User: The target is the ribosomal silencing factor RsfS from an Armatimonadota bacterium, and the binder is a nanobody.

Target sequence: MTTEEKVSVVLQALDERKAQEIRVLDVSERTQLTDRLIICSGTSNIHIRAVVDRILEMMKERGIKGIRCEGYREARWVLIDFGDVVVHVFDPEERAYYRLEEFWTRAPRPAEASLPASQAG

Starting nanobody: QVQLQESGGGLVQAGGSLRLSCAASGSIPRESITGWYRQAPGKLRELVAAIIYGELTYYADSVKGRFTISRDNAKNTVYLQMNSLKAEDTAVYYCNAIFRDGGRLGEYWGQGTQVTVSS

Backbone model:
């Protein structure tokens, strides 16, 4: 399967399970480690696991096994690695805090935007 | 509560190399962003390099091809290998980590290490 076909299958699984705030990023010119990042959110740990399960199921039906799936048990930030496609499924609080897509879509993050941890509250 | 300690800074001639280390006082999970920022006098602190979820690496355009970030999980240490150093790389370098610690999301900073590149 091509990279684009893998992205299409993942997007279909995300749509079927109503994953939220879906972003597809082309990172092939930014890193040599993968070509596409797919970032989305689930509304609860149960929903996140259901989204991940559907992605893995649909890819397996097409003969594609994940190289790695990490964070599944906690279901706050799950990584699914298919090689040329990496999927991140987030709890919304985690996603808002890490702001992952900003690394790839704009100029480097200013340090003042990443304030010390004691800033909690 | 995790603490970060940088080391490996110093004075180096242009074209030279340094390796910075950031030792963490405890485990940093894979579900994290760890990286290096730098701040030159009178300038804003800028992101230099990061490791996302223990796997994906990001580099600022100004350092791409010259700097390499890596992580040794057994030693709870993040490294920045800096090659082909230029005067413009002179700054205080700070280690940073963002992760859930003890049930809460937190951001942690080291105290910084000075890198000075002489012509």
């Amino acid at each position: 399967m091509t990279t684009e076909e893998k992205v299409s299958v993942v997007l279909q699984a995300l749509d079927e399970r109503k994953a939220q705030e879906i972003r597809v990023l082309d990172v092939s010119e930014r890193t040599q480690l993968t070509d596409r990042l797919i970032i989305c959110s689930g509304t609860s740990n149960i929903h996140i696991r259901a989204v991940v399960d559907r992605i893995l199921e649909m890819m397996k039906e097409r003969g594609i096994k994940g190289i790695r799936c990490e964070g599944y048990r906690e279901a706050r930030w799950v990584l699914i690695d298919f090689g040329d496609v990496v999927v991140h499924v987030f709890d919304p609080e985690e996603r808002a805090y890490y702001r992952l897509e900003e690394f790839w879509t704009r100029a480097p993050r200013p340090a003042e935007a990443s304030l010390p941890a004691s800033q909690a509250g | 509560q995790v603490q970060l300690q940088e080391s490996g800074g110093g004075l180096v001639q242009a074209g030279g190399s340094l390796r910075l280390s950031c030792a963490a006082s405890g485990s940093i999970p894979r579900e994290s962003i760890t990286g290096w920022y730098r701040q030159a006098p009178g300038k804003l602190r800028e992101l230099v390099a990061a490791i996302i979820y223990g796997e994906l690496t990001y580099y600022a355009d100004s350092v791409k091809g010259r700097f390499t970030i890596s992580r040794d999980n057994a030693k709870n240490t993040v490294y920045l290998q800096m090659n082909s150093l230029k005067a413009e790389d002179t700054a205080v370098y700070y280690c940073n980590a963002i992760f859930r610690d003890g049930g809460r999301l937190g951001e942690y900073w080291g105290q910084g290490t000075q890198v000075t590149v002489s012509s």

How does this design sit?

Model: All structures and binding effects here are computed predictions, not measurements. Residues are numbered sequentially along each chain, without an antibody numbering scheme.

The nanobody's three CDR loops cover a hydrophobic patch that includes the target's Trp77, Tyr97, Tyr98, Leu100, Phe103 and Trp104. Around it, the binder forms salt bridges with the target's Arg68, Glu70, Glu93 and Glu94. Each change is compared with the baseline, the best design so far.

User: The binder's Glu31, in CDR1, makes a backbone hydrogen bond to the target's Tyr98. What does asparagine in its place do?

Model: The design ranks better and becomes the baseline. Asn31 keeps that bond and adds packing against the target's Trp77. A shorter, neutral side chain probably fits more comfortably beside that ring.

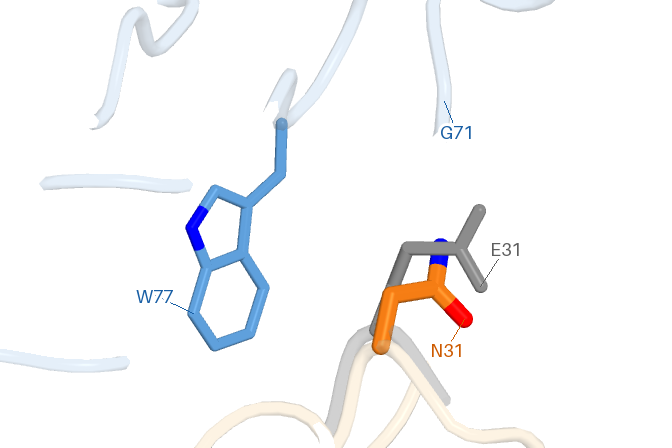
Asparagine (orange, new) in place of Glu31 (gray, old), with the target's Gly71 and Trp77 (blue). Dashes in these pictures mark polar contacts in a single prediction; the description keeps to bonds found in a majority of the models.

User: What about serine in place of Leu56, a CDR2 residue resting on the target's Thr31, Leu33, Leu37 and Trp104?

Model: It ranks far worse, and no reliable binding arrangement emerges. Serine is probably too small and polar to cover this largely hydrophobic cluster.

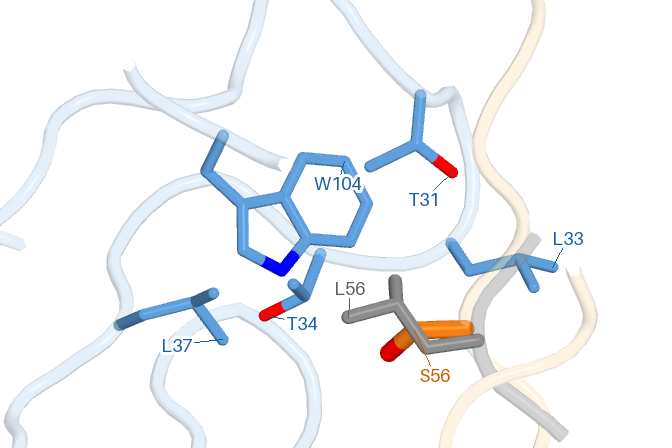
Serine in place of Leu56, near the target's Leu33, Leu37 and Trp104.

User: In CDR3, Leu105 lies against the target's Glu93, Glu94, Tyr97 and Tyr98. And with isoleucine there?

Model: The ranking is about the same, so leucine stays. Ile105 loses touch with Glu93 but keeps the other three, suggesting that either hydrophobic shape serves.

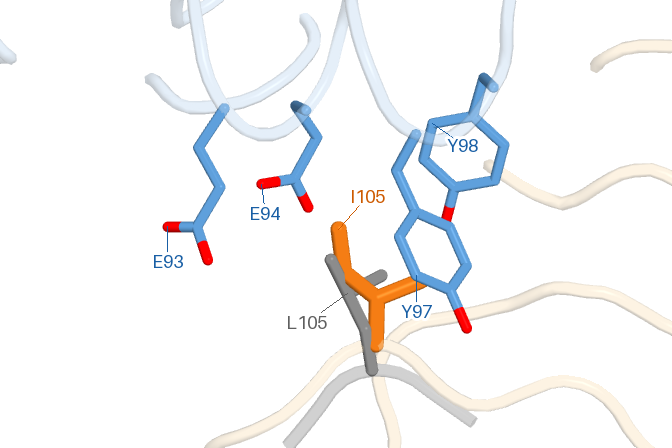
Isoleucine in place of Leu105, with the target's Glu93, Glu94, Tyr97 and Tyr98.

User: Next is glycine in place of Arg30, which packs and forms a salt bridge with the target's Glu70, close to the target's like-charged Arg68.

Model: This is predicted to destabilize the complex greatly. Gly30 holds no lasting contact with the target. The salt bridge and packing apparently outweigh any repulsion from Arg68, and glycine may also loosen the loop.

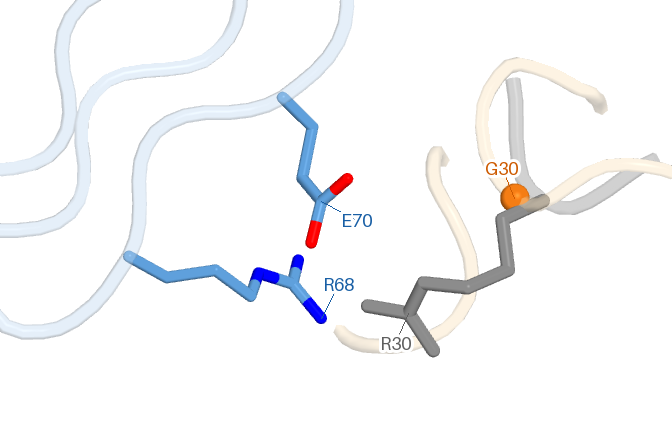
Glycine in place of Arg30, with the target's Arg68 and Glu70.

User: How does aspartate fare in place of Ile52, which sits against the target's Trp77, Leu100 and Phe103?

Model: The design ranks far lower, and its placement on the target becomes uncertain. Burying a charge among these nonpolar side chains would likely cost hydration with little in return.

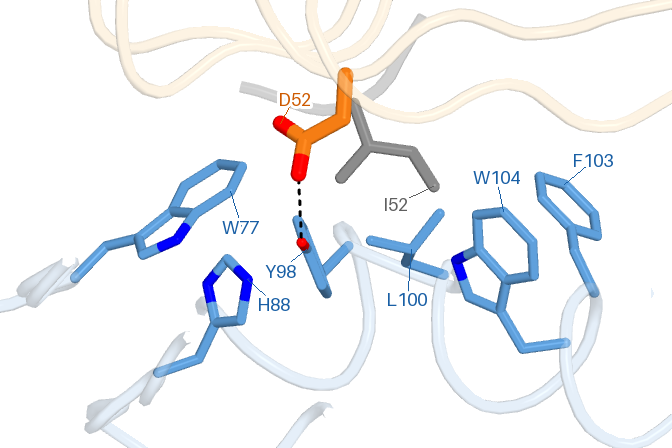
Aspartate in place of Ile52, near the target's Trp77, Leu100 and Phe103.

User: The binder's Arg100 forms salt bridges with the target's Glu93 and Glu94 and lies along the target's Arg76, despite their shared charge. What happens with tyrosine in its place?

Model: It ranks far worse, with no dependable model of the complex. Tyrosine has no positive charge to offer the two glutamates, which is the likely problem.

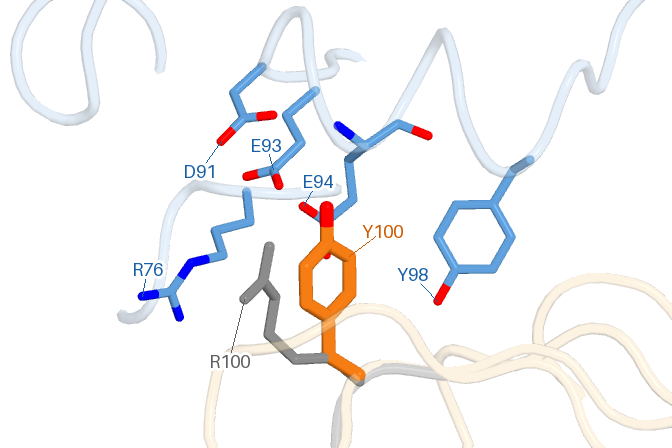
Tyrosine in place of Arg100, overlaid on the baseline's pose near the target's Arg76, Glu93 and Glu94.

User: What about valine in place of Tyr58, whose ring meets the target's Phe103 and Trp104?

Model: That is predicted to stabilize the complex, and the baseline now carries Asn31 and Val58. Valine touches only Trp104 in this model, while the binder's Ile52 gains contact with the same tryptophan. The smaller side chain may let CDR2 settle more closely, though the contacts don't establish that.

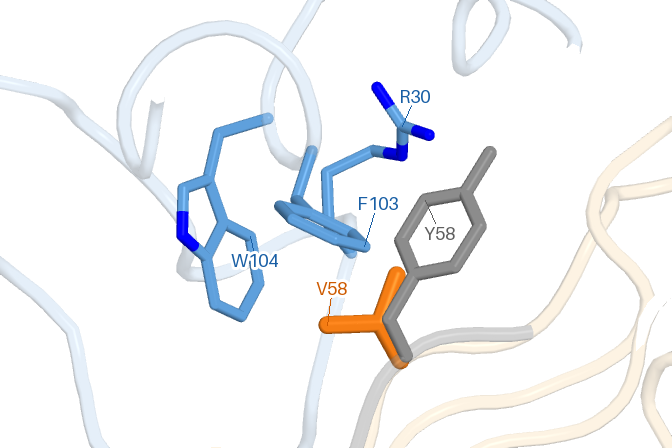
Valine in place of Tyr58, with the target's Phe103 and Trp104.

User: The binder's Ser32 only grazes the target's Trp77 and Tyr98. What does leucine do there?

Model: The design ranks far lower, and the prediction settles on no clear pose. Light contact need not mean spare room: leucine may crowd the rings or disturb CDR1.

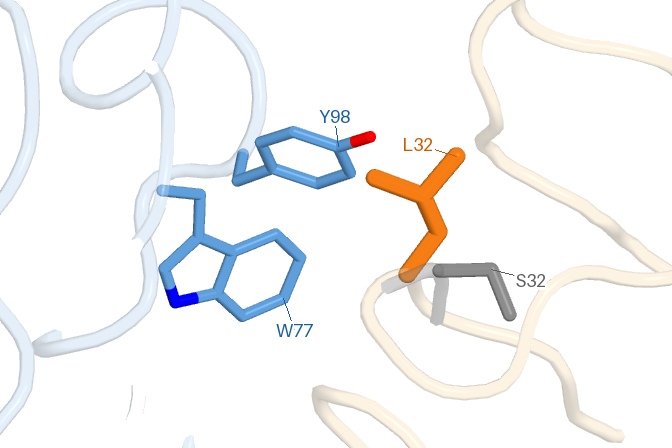
Leucine in place of Ser32, overlaid on the baseline's pose near the target's Trp77 and Tyr98.

User: Consider valine in place of Glu55, which forms a salt bridge with the target's Arg68 but sits near the target's negative Asp81.

Model: The ranking holds roughly level, and glutamate stays. Val55 just brushes the target's Leu33, Arg68 and Leu79. Losing the attraction and the repulsion together may leave little net effect.

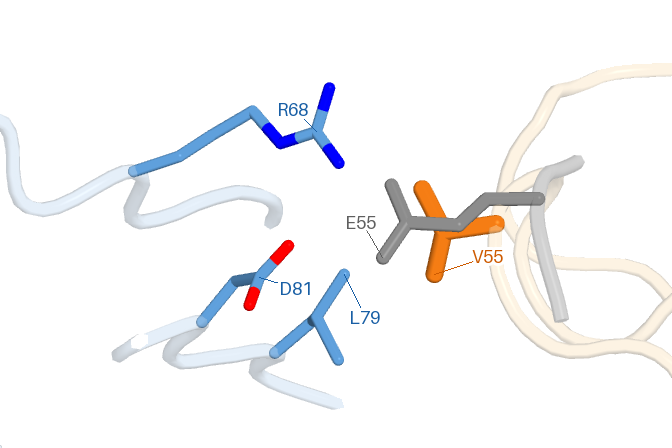
Valine in place of Glu55, with the target's Arg68, Leu79 and Asp81.

User: And asparagine in place of Arg30, the partner of the target's Glu70?

Model: It ranks worse. Asn30 hydrogen-bonds to Glu70 but lacks the salt bridge and packing. Since glycine falls further, a neutral bond seems to replace only part of what arginine provides.

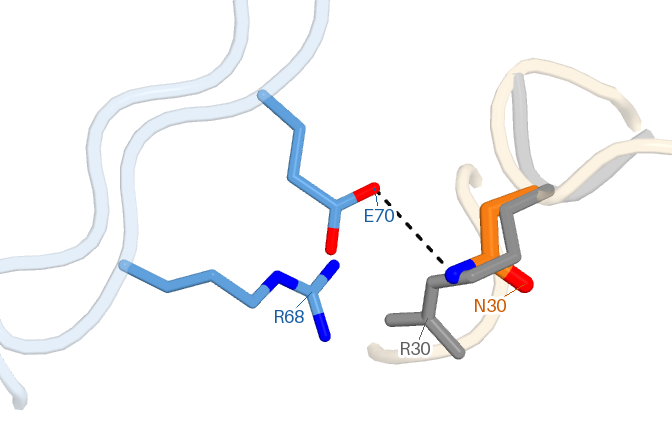
Asparagine in place of Arg30, with the target's Arg68 and Glu70.

User: In CDR3, Ile98 rests on the target's Tyr97 and Tyr98. What does leucine in its place give?

Model: There is no appreciable shift in rank, so isoleucine remains. Leu98 meets both tyrosines too, suggesting that hydrophobic bulk matters more here than the branching pattern.

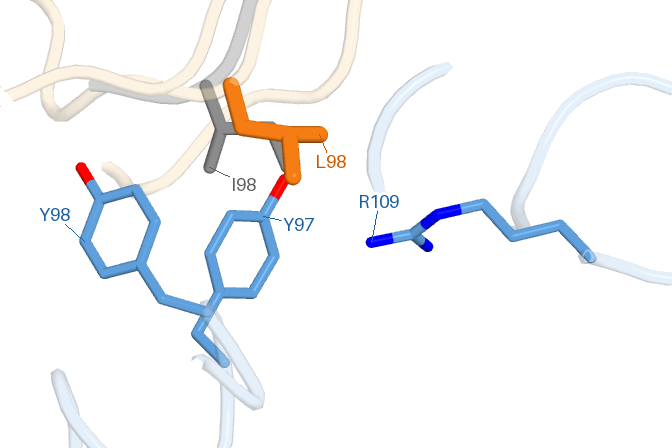
Leucine in place of Ile98, with the target's Tyr97 and Tyr98.

User: What about tryptophan in place of Ser32, at the fringe of the target's Trp77 and Tyr98?

Model: The design ranks far worse and cannot be placed reliably. As with leucine, the site probably cannot accommodate the added bulk.

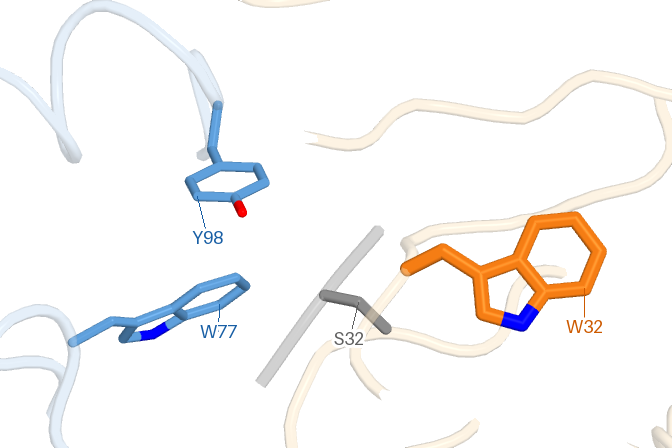
Tryptophan in place of Ser32, with the target's Trp77 and Tyr98.

User: Now tyrosine in place of Glu55, which pairs with the target's Arg68 near Asp81?

Model: This design ranks higher, so Tyr55 joins Asn31 and Val58 in the baseline. Its ring lies against the target's Arg68 and Leu79, and it hydrogen-bonds to Asp81. Valine also removes the charge without a gain, so these new contacts are the likely benefit. Elsewhere, the binder's Tyr37 and Lys64 gain hydrogen bonds to the target's Arg109 and Glu29 backbone, respectively.

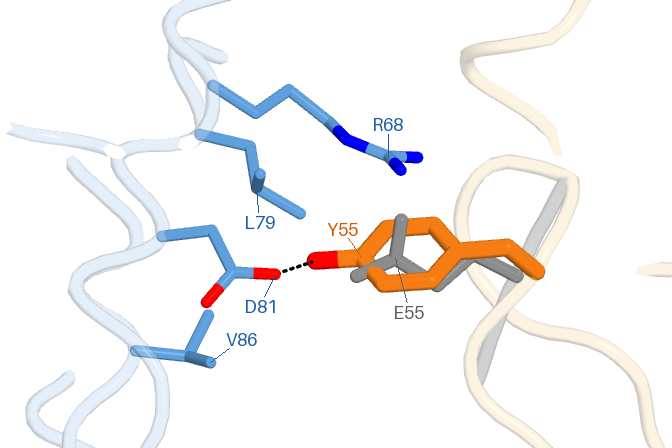
Tyrosine in place of Glu55, with the target's Arg68, Leu79 and Asp81.

User: How about glutamate in place of Ile98, against the target's Tyr97 and Tyr98?

Model: It is predicted to destabilize the complex severely. Glu98 forms salt bridges with the target's Arg106 and Arg109 but loses Tyr97, and the binder's Asn31, Tyr37 and Tyr53 each lose a hydrogen bond. The new charge pairs apparently cannot repay the lost hydrophobic fit.

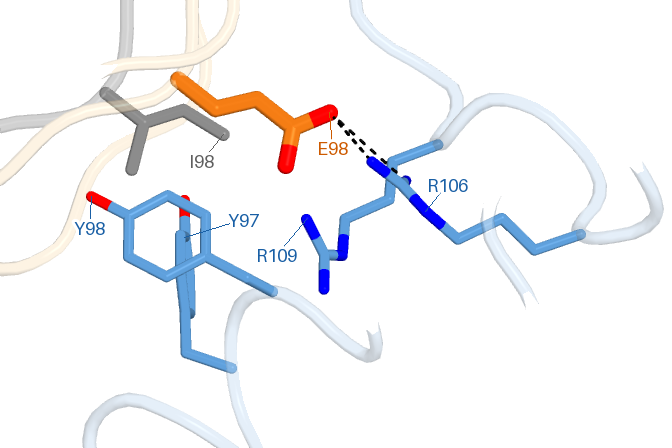
Glutamate in place of Ile98, with the target's Tyr97, Tyr98, Arg106 and Arg109.

User: On this baseline, Arg100 still meets the target's Arg76, Glu93 and Glu94. What does tyrosine in its place do now?

Model: It again ranks far lower, without a trustworthy pose. The changes adopted since do not seem to make arginine's salt bridges dispensable.

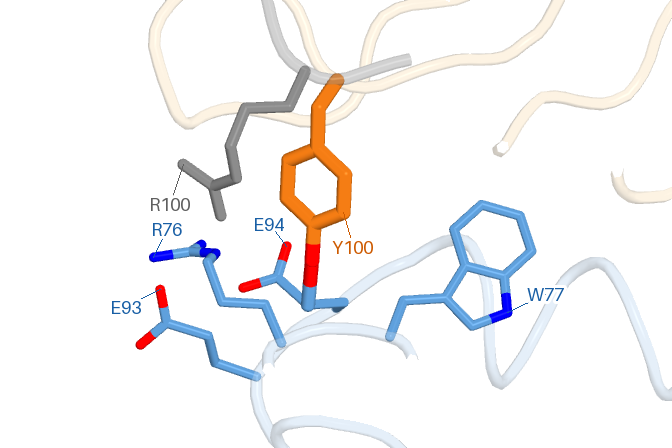
Tyrosine in place of Arg100, with the target's Arg76, Glu93 and Glu94.

User: And leucine in place of Arg100, among those same target residues?

Model: That ranks far worse too. Leu100 still packs against the target's Arg76 and makes a backbone hydrogen bond to Tyr98, but both salt bridges vanish. Together with tyrosine, this points to a need for positive charge.

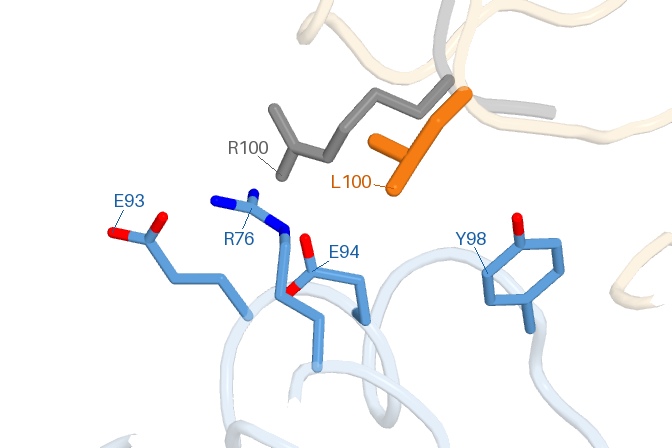
Leucine in place of Arg100, with the target's Arg76, Glu93, Glu94 and Tyr98.

User: The binder's Tyr53 lies on the target's Glu70, Trp77 and Leu79, and hydrogen-bonds to the backbone of the first two. What about glutamine in its place?

Model: The change is predicted to destabilize the complex substantially. Gln53 keeps Trp77 and Leu79 but loses both hydrogen bonds and the Glu70 packing. Tyrosine's rigid ring probably fills the site while positioning its hydroxyl, which flexible glutamine cannot match.

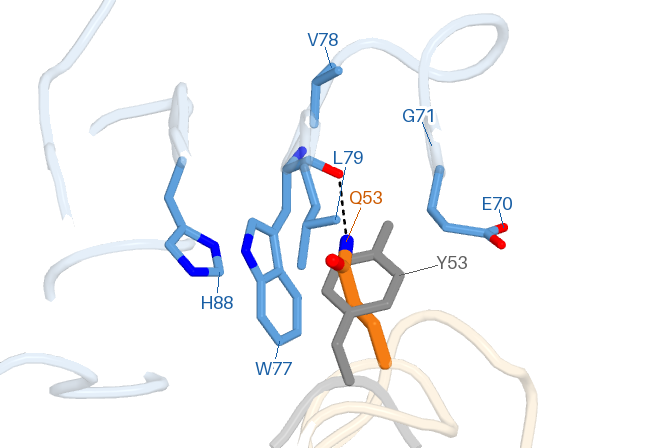
Glutamine in place of Tyr53, with the target's Glu70, Trp77 and Leu79.

User: What happens with aspartate in place of Ser32, lightly touching the target's Trp77 and Tyr98?

Model: The design ranks far lower. Asp32 still only skims those rings, so its own contacts don't explain the drop. The binder's Arg30 and Asn31 lose packing on the target's Glu70 and Trp77, respectively. All three replacements are larger than serine and may distort CDR1.

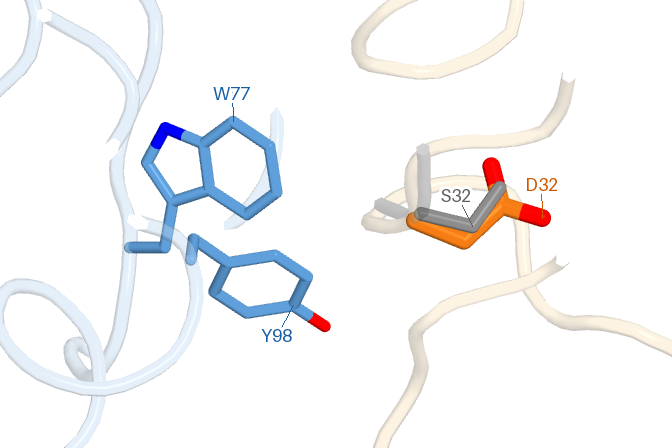
Aspartate in place of Ser32, with the target's Trp77 and Tyr98.

User: And serine in place of Ile52, which now contacts the target's Trp77, Leu100, Phe103 and Trp104?

Model: It ranks far worse. Ser52 reaches only Trp77, and the binder's Tyr53 loses its bond to the target's Glu70 backbone. With aspartate also faring badly, the site appears to need nonpolar bulk.

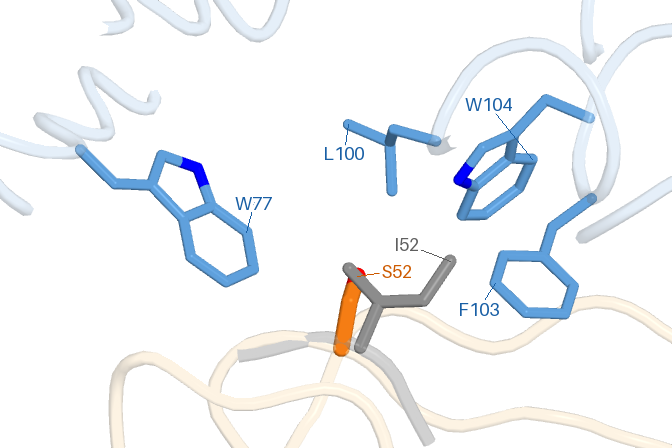
Serine in place of Ile52, with the target's Trp77, Leu100, Phe103 and Trp104.

User: Which design is best overall?

Model: The one carrying Asn31, Tyr55 and Val58. It ranks far better than the start, and its interface is predicted with confidence.

Final sequence: QVQLQESGGGLVQAGGSLRLSCAASGSIPRNSITGWYRQAPGKLRELVAAIIYGYLTVYADSVKGRFTISRDNAKNTVYLQMNSLKAEDTAVYYCNAIFRDGGRLGEYWGQGTQVTVSS

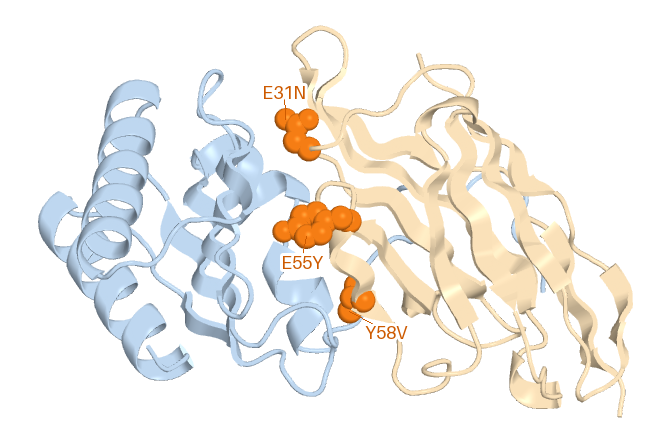
The final complex, with the target pale blue, the binder pale orange and the changed side chains as orange spheres.

User: What does this target want from a binder?

Model: The predictions favor a hydrophobic center flanked by matched charges. The binder's Ile52 and Leu56 cover the nonpolar patch around the target's Trp104, while leucine or isoleucine at binder positions 98 and 105 suits the target's Tyr97 and Tyr98. Arginine is favored at binder position 30, facing the target's Glu70, and at 100, facing Glu93 and Glu94.

Tyrosines at binder positions 53 and 55 combine packing with hydrogen bonds. Compact residues are preferred at 31 and 58, namely asparagine and valine, and serine is favored at 32.

The predictions argue against polar or charged replacements in the hydrophobic center, even ones that gain salt bridges, against neutralizing either arginine, and against enlarging Ser32.